Fitting a nanobody to a SUKH-3 immunity protein

How can a small binder grip a surface that mixes exposed hydrophobic side chains with many charged ones? Covering a hydrophobic patch is usually favorable, but any polar group covered with it loses its water and needs a new partner. The target here is the SUKH-3 immunity protein of an Actinomycetes toxin-antitoxin system, and the site spans helices, strands and loops.

Target sequence: MEEQRRRDEQEWADNPRLNAWTAAQAAVFETRSPFDGGGWDFGVRSLDRLEDLLRRRFASYEDILAAHDSEFVGVAAWYLGEVHVRLHGAQWQCGPDPDPRGPGNHEPYVIVPFDRAGEFPPADDDPDEDGRPLTVPLHELDALFLRGPGCHLRDTLDRYRPGER

Starting nanobody: EVQLVESGGGQVETGGSLRLSCQASGSLSSFNDMAWFRQRPGKEREFVATILMIFGRTTYGSSVKGRFTISRDNAKSTVYLQMNSLKPEDTAVYYCYARLSRTHSWGQGTQVTVSS

Computed backbone of the complex, before any changes:
Amino acid sequence: MEEQRRRDEQEWADNPRLNAWTAAQAAVFETRSPFDGGGWDFGVRSLDRLEDLLRRRFASYEDILAAHDSEFVGVAAWYLGEVHVRLHGAQWQCGPDPDPRGPGNHEPYVIVPFDRAGEFPPADDDPDEDGRPLTVPLHELDALFLRGPGCHLRDTLDRYRPGER
Amino acid sequence: EVQLVESGGGQVETGGSLRLSCQASGSLSSFNDMAWFRQRPGKEREFVATILMIFGRTTYGSSVKGRFTISRDNAKSTVYLQMNSLKPEDTAVYYCYARLSRTHSWGQGTQVTVSS
């Protein structure tokens, strides 16, 4: 619990890498959105629209993986995370210093703030683990292609429902 | 280029247990997540379980939830799949999978056969 508290309060919730990334995605979305059409309102149904857009844009996991650095995928991941932030009060975090040999295994993610941790007790065999809902938006975009057509972005919002963790 | 080597497959009777292992050639901390997929005879590959490396969060396919457990041992660079209460429909080739930011890696697979 103390390590998660440190992440929320210090370097994982507020660092140059995270702040630059979120600001860049928001700016692209606001000034020249790569999404088709207007009316992107960060609502639950807008995740169905985003899912359809992704499935039209990419045919396979290999296709979206090759596009991970693209403007479109970056804004899509940010948009999904912002839906969690705006609807459920999650906050962005990431590791402040990615391993230069690794893939940056601390992708930006959204997690319920620590002061609400009591709402989400550990669910599994490890009572010391942080039970707070956590979503890695880039991983959820990839899952559409790794897990098949039954995988839906809106289902990530079920994590905030009682008994839906 | 990361190498993944599965082991622990074999034949077991219905109701039995097996533990699969997947040893990675590098530190587990360098991955975003690791997962198990399986391919049953005549079917497409399907998701079994995943573990997010930084937080140990796990997710399971609906057909295995409650029976299978994914876990890791960072010191051995190994991810496990504990399979309990096995059924004939769990018969498949099981593949280890690791995701990195720009690439991924698959193991060669290990056969699990559950007899009646």

Residues are numbered sequentially along each chain, without an antibody numbering scheme. Every structure and outcome here is a computed prediction, not a laboratory measurement. Each mutant is built from and compared with the parent, meaning the best design so far. All mutations are in the binder.

Should we worry that R99T might wreck binding?

Result: Yes, binding is predicted to worsen sharply. In the parent, Arg99 of CDR3 forms a salt bridge with the target's Asp142 and lies against its His139. The mutant has no reliable docked arrangement, probably because threonine lacks both the reach and the charge.

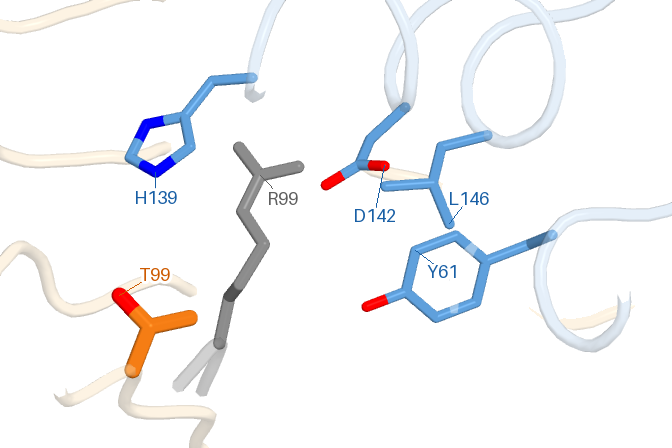
R99T near the target's Tyr61, His139, Asp142 and Leu146, with the old side chain gray, the new one orange and target residues blue. Throughout, dashed lines are the polar contacts of just the one model drawn; the text counts only contacts that most of the models share.

Does the F55D mutant hold the target as well as before?

Result: Yes, about as well in the model. Phe55 in CDR2 rests on the target's Tyr109 and Leu134, whereas aspartate only grazes Glu129 and Leu134. The contacts do not explain this tolerance. With no gain, the parent stays.

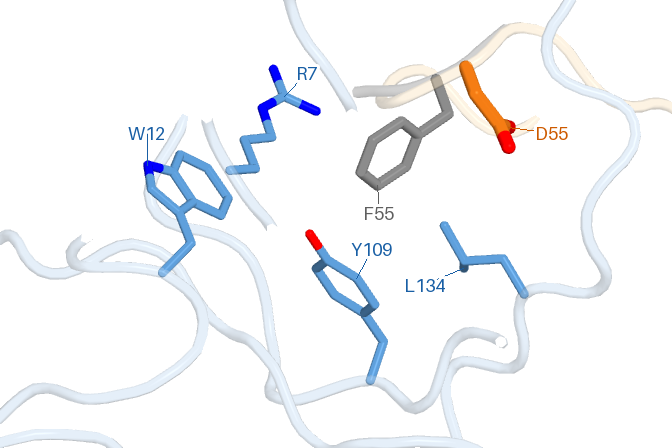
F55D beside the target's Tyr109 and Leu134.

What would you anticipate from N32W+Y97R?

Result: A predicted decline. In CDR1, Asn32 touches the target's His139, and tryptophan extends that contact to Gly104, Asn105, Glu107 and Tyr109. In CDR3, Tyr97 lies against and hydrogen-bonds to the target's Tyr61, which arginine hardly reaches. Losing the ring may outweigh the added surface, but the two effects cannot be separated.

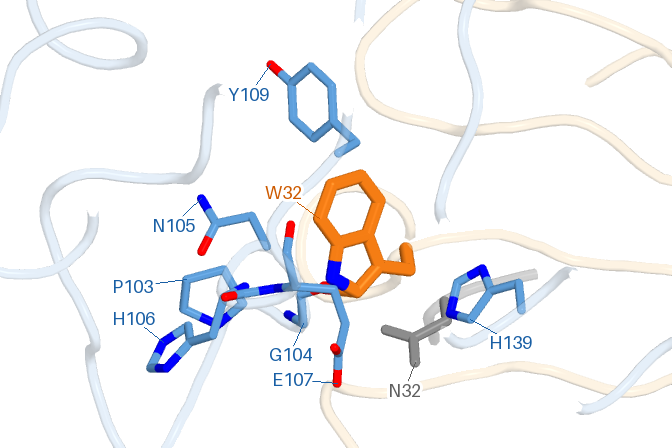
N32W among the target's Gly104, Asn105, Glu107, Tyr109 and His139.

Does D33F weaken the interaction?

Result: No, it is predicted to tighten. Asp33 in CDR1 has no lasting contact, while phenylalanine settles against the target's His139 and Leu146, plausibly covering surface that a small charged group cannot. The binder's Asn32 gains a hydrogen bond to His139, although its Arg99 leaves His139 and its His104 leaves Leu65. This mutant becomes the parent.

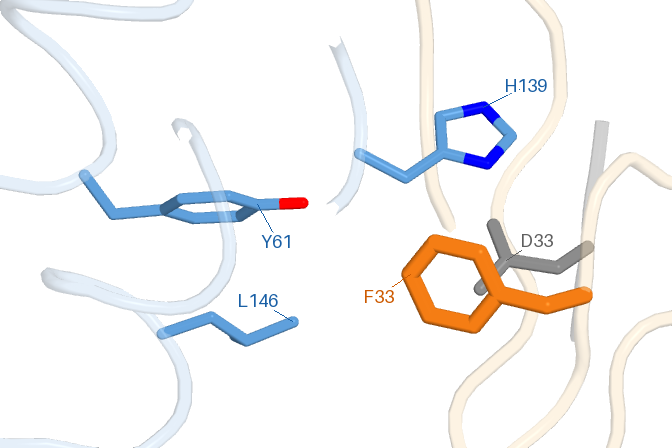
D33F with the target's Tyr61, His139 and Leu146.

Does I54T compromise recognition of the target?

Result: Yes, severely, according to the prediction. Ile54 in CDR2 nestles against the target's Trp12 and Tyr109. Threonine only skims Arg7, Pro103 and Gly104, and is probably too small and polar to cover those aromatic rings.

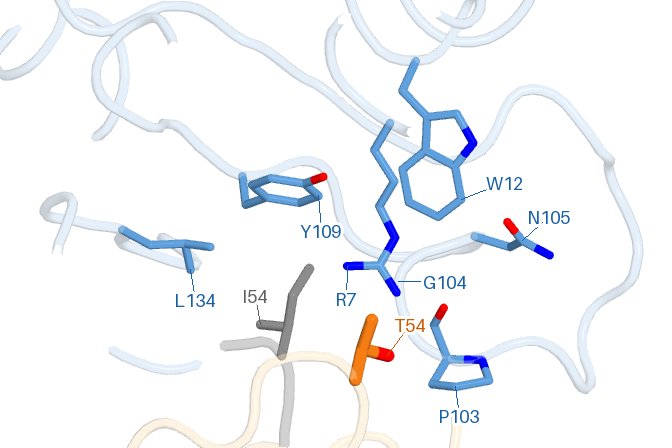
I54T near the target's Trp12, Pro103, Gly104 and Tyr109.

How would you summarize the effect of L52I+R57I?

Result: Greatly reduced predicted binding, with no dependable placement of the binder. In the parent's CDR2, Leu52 makes only light contact. Arg57 hydrogen-bonds to the backbone of the target's Asp130 and Arg132, pairs with the charge of Asp130 and leans on Leu134. Isoleucine cannot supply those polar links, so R57I is the likelier cause, though neither mutation is tested alone.

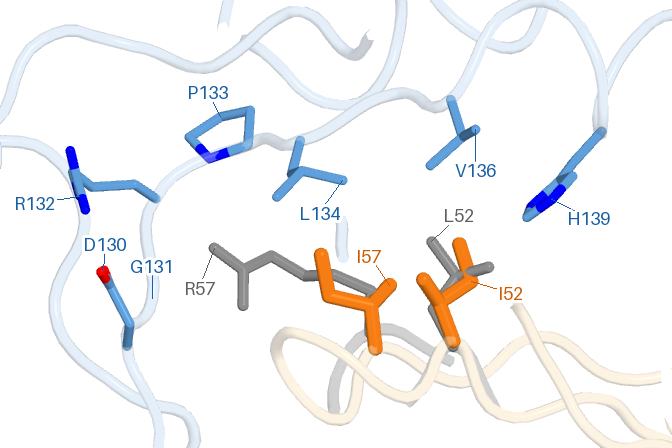
L52I+R57I with the target's Asp130, Arg132, Leu134, Val136 and His139.

Is there reason to fear for binding with F55G?

Result: Yes, a steep loss is predicted. Phe55 touches the target's Leu134 in this parent, and the glycine mutant cannot be docked with confidence. Since aspartate is tolerated in the starting design, losing the ring may not be the whole story. Glycine might also make CDR2 too flexible.

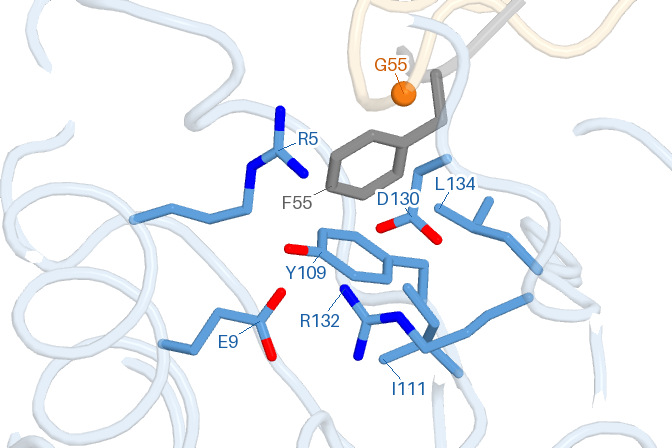
F55G beside the target's Tyr109, Ile111 and Leu134.

Does F33Y keep the parent's grip?

Result: No, it is expected to hold less well. Tyrosine preserves the contact with the target's His139 but loses Leu146. Its added hydroxyl may fit poorly beside that nonpolar side chain.

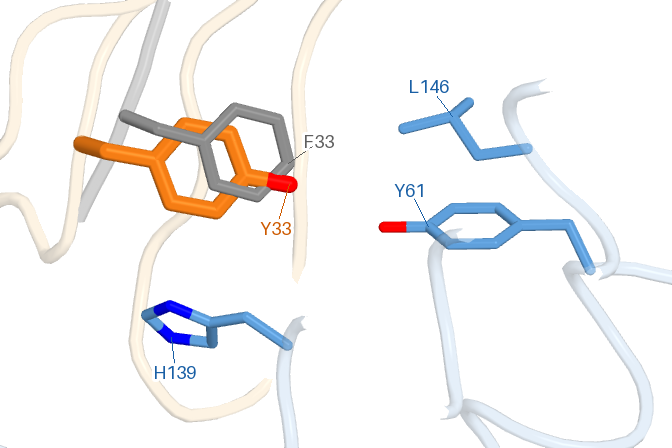
F33Y with the target's His139 and Leu146.

If you tried F33E, what would you expect?

Result: A decline in modelled binding. Glutamate hydrogen-bonds to the target's His139 but gives up the ring's packing on His139 and Leu146. Contacts gained by the binder's Arg99, His104 and Trp106 do not compensate. As with the original aspartate, an acid seems a poor match here.

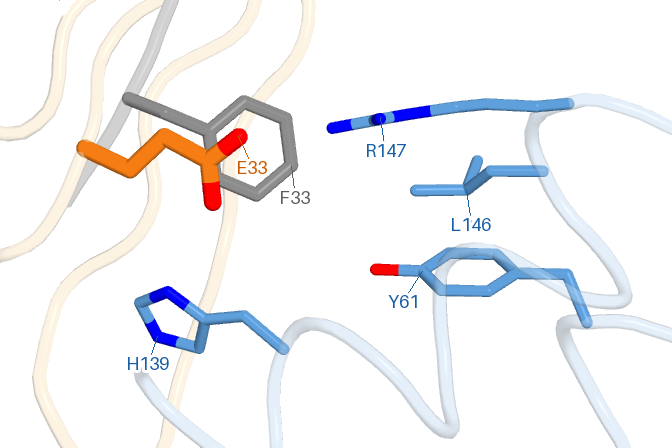
F33E near the target's His139, Leu146 and Arg147.

Does Y97F+S101F loosen the interaction?

Result: No, the model favors it, and both CDR3 mutations pass into the parent. Phe97 stays against the target's Tyr61 and Leu146 without the hydrogen bond to Tyr61. Ser101 hardly meets the target, whereas Phe101 lies on its Pro100 and Arg101, whose hydrocarbon portions suit a ring. The binder's Arg102 adds packing on His68 and Asp69 and a salt bridge to Glu107, while Asn32 loses its hydrogen bond and Phe33 leaves Leu146. This comparison cannot divide the credit.

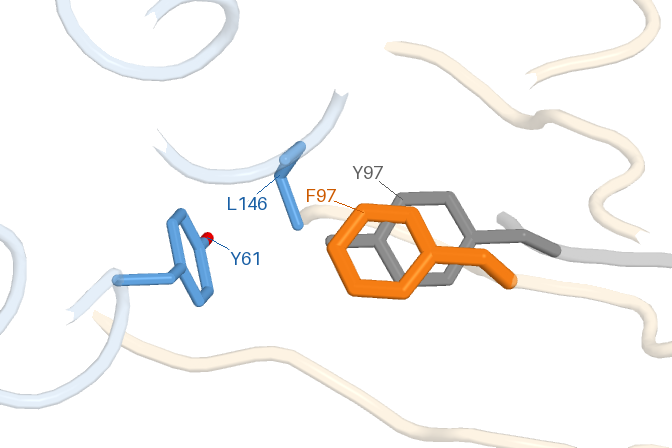
Y97F beside the target's Tyr61 and Leu146.

Does R99T impair recognition in this parent?

Result: Yes, the predicted loss is large. Arg99 now hydrogen-bonds to the target's Tyr61 and His68 as well as pairing with Asp142. Threonine only brushes Tyr61, and the binder's Arg102 also leaves His68. The added rings evidently cannot replace this polar network.

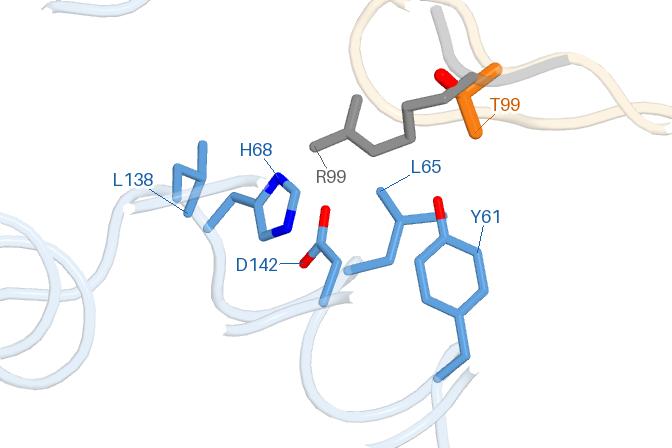
R99T among the target's Tyr61, His68 and Asp142.

What is the consequence of F33H+G56K?

Result: Essentially unaltered predicted binding, so neither mutation is kept. His33 lies against the target's His139, as phenylalanine does. In CDR2, Gly56 only grazes the target's Glu129, while lysine rests on it and forms a salt bridge to Asp126. Both changes may be neutral, or they may cancel.

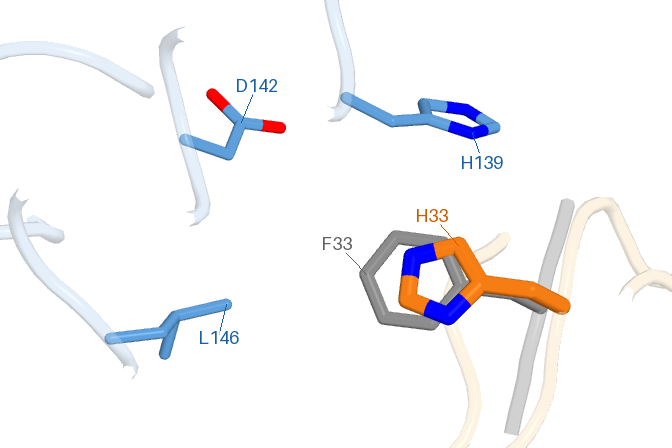
F33H with the target's His139, Asp142 and Leu146.

Should H104Y make us worry about binding?

Result: No, it is predicted to enhance it. His104 in CDR3 touches only the target's Tyr61. Tyrosine spreads across Tyr61, Glu62 and Leu65 and hydrogen-bonds to Glu62, so a larger ring with a polar tip appears to suit this helix. The binder's Phe101 also gains contact with the target's His106. This mutant becomes the parent.

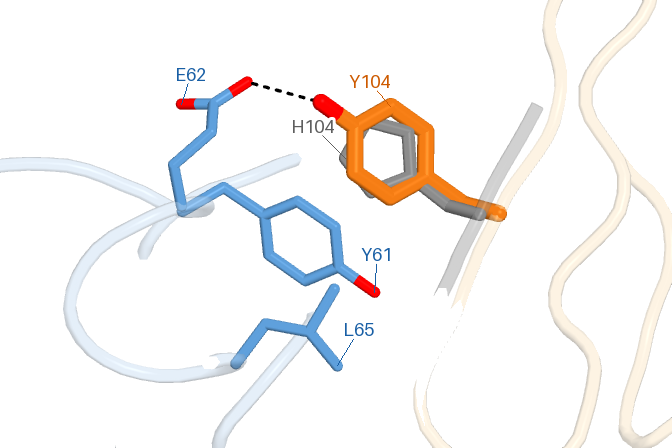
H104Y against the target's Tyr61, Glu62 and Leu65.

Does the F97Y mutant hold on as well as its parent?

Result: No, its predicted hold is weaker. Tyr97 regains the hydrogen bond to the target's Tyr61 and keeps Leu146, but no longer packs against Tyr61, and the binder's Phe101 leaves His106. This reversal isolates position 97, suggesting that close ring packing is worth more here than the hydrogen bond.

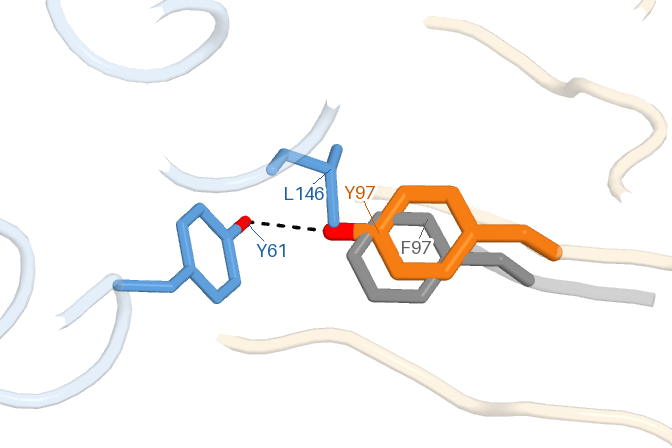
F97Y beside the target's Tyr61 and Leu146.

What outcome would you anticipate for F55G+F97Y?

Result: A large predicted decline, with no trustworthy complex. The parent's Phe55 covers the target's Tyr109, Ile111 and Leu134, and its Phe97 meets Tyr61 and Leu146. Each mutation is unfavorable alone, and the severity resembles that of F55G in the earlier parent.

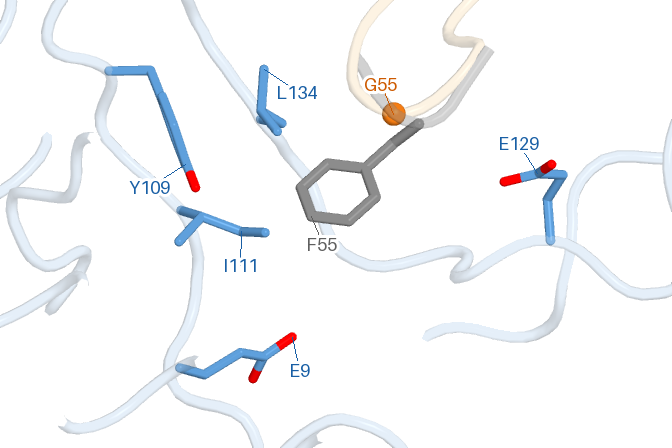
F55G, laid onto the earlier design's pose, near the target's Tyr109, Ile111 and Leu134.

Does F33L weaken the interaction?

Result: Yes, in the model it does. Leucine still touches the target's His139, but the binder's Phe101 loses His106, while its Ile54 and Arg57 gain contacts with Trp12 and Asp130. These shifts give no clear explanation. A flat ring may simply fit His139 better than a branched chain.

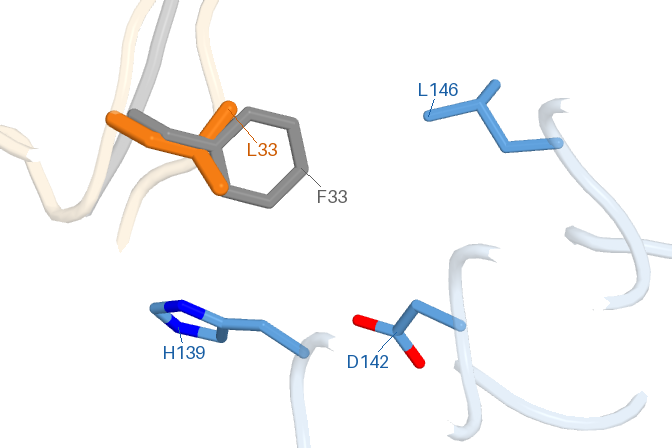
F33L with the target's His139, Asp142 and Leu146.

Does Y104R compromise recognition?

Result: Yes, it is predicted to suffer badly. Tyr104 covers the target's Tyr61, Glu62 and Leu65 and hydrogen-bonds to Glu62, whereas the arginine mutant finds no convincing pose. Arginine could in principle pair with Glu62, but charge apparently cannot replace the ring.

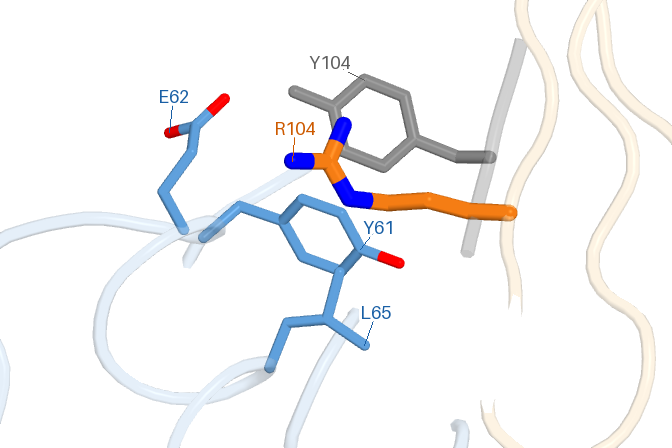
Y104R near the target's Tyr61, Glu62 and Leu65.

How would you sum up S29N+G56A?

Result: Predicted binding is about unchanged, and the parent stays. Ser29 in CDR1 grazes the target's Pro103, while Asn29 makes a backbone-to-backbone hydrogen bond with Gly104. Ala56 brushes the target's Glu129, where glycine has no steady contact. The binder's Ile54 gains Leu134 and its Phe55 loses Tyr109, so small shifts may balance out.

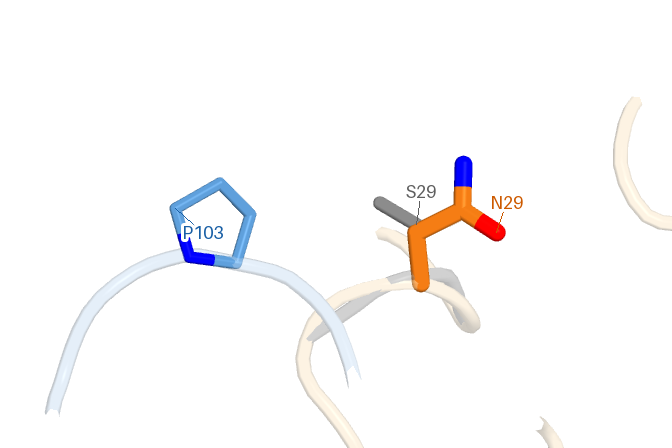
S29N beside the target's Pro103.

The best design overall carries D33F+Y97F+S101F+H104Y. It is predicted to bind far better than the starting nanobody, with a confidently modelled interface.

Final nanobody: EVQLVESGGGQVETGGSLRLSCQASGSLSSFNFMAWFRQRPGKEREFVATILMIFGRTTYGSSVKGRFTISRDNAKSTVYLQMNSLKPEDTAVYYCFARLFRTYSWGQGTQVTVSS

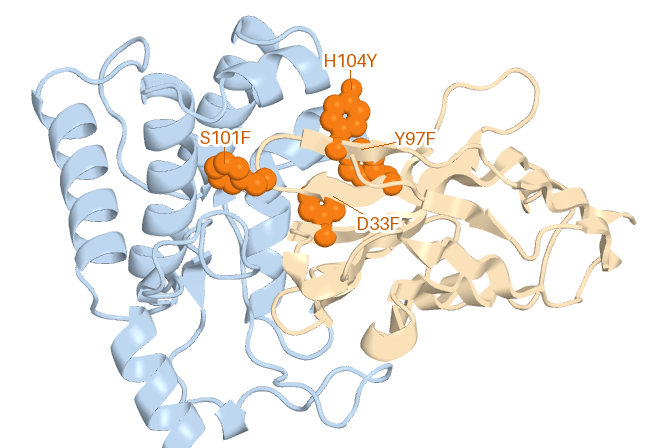
The final complex, with the target pale blue, the binder pale orange and side chains that differ from the start as orange spheres.

What does this target want from a binder? The predictions favor aromatic rings around a few well-paired arginines. In CDR3, they favor Arg99 reaching the target's Asp142, Tyr61 and His68, Phe97 against Tyr61 and Leu146, and Tyr104 across Tyr61, Glu62 and Leu65. Phe101 on the target's Pro100 loop and Arg102 paired with Asp69 and Glu107 also contribute contacts, though neither is tested alone. In CDR1, position 33 does best with a ring lacking a hydroxyl against His139: phenylalanine, or possibly histidine.

In CDR2, the predictions favor hydrophobic Ile54 by the target's Tyr109 and probably Arg57 along the backbone of Asp130 and Arg132. Phe55 covers Tyr109, Ile111 and Leu134, although the starting design tolerates aspartate there. Framework Phe37 and Phe47, never mutated, rest on the target's Leu146 and Arg147, while binder positions 29 and 56 appear permissive.

The predictions argue most strongly against threonine at 54 or 99, glycine at 55, arginine at 104 and the L52I+R57I pair. They also disfavor an acid, leucine or tyrosine at 33, and tyrosine at 97, where the extra hydrogen bond appears to come at the expense of fit.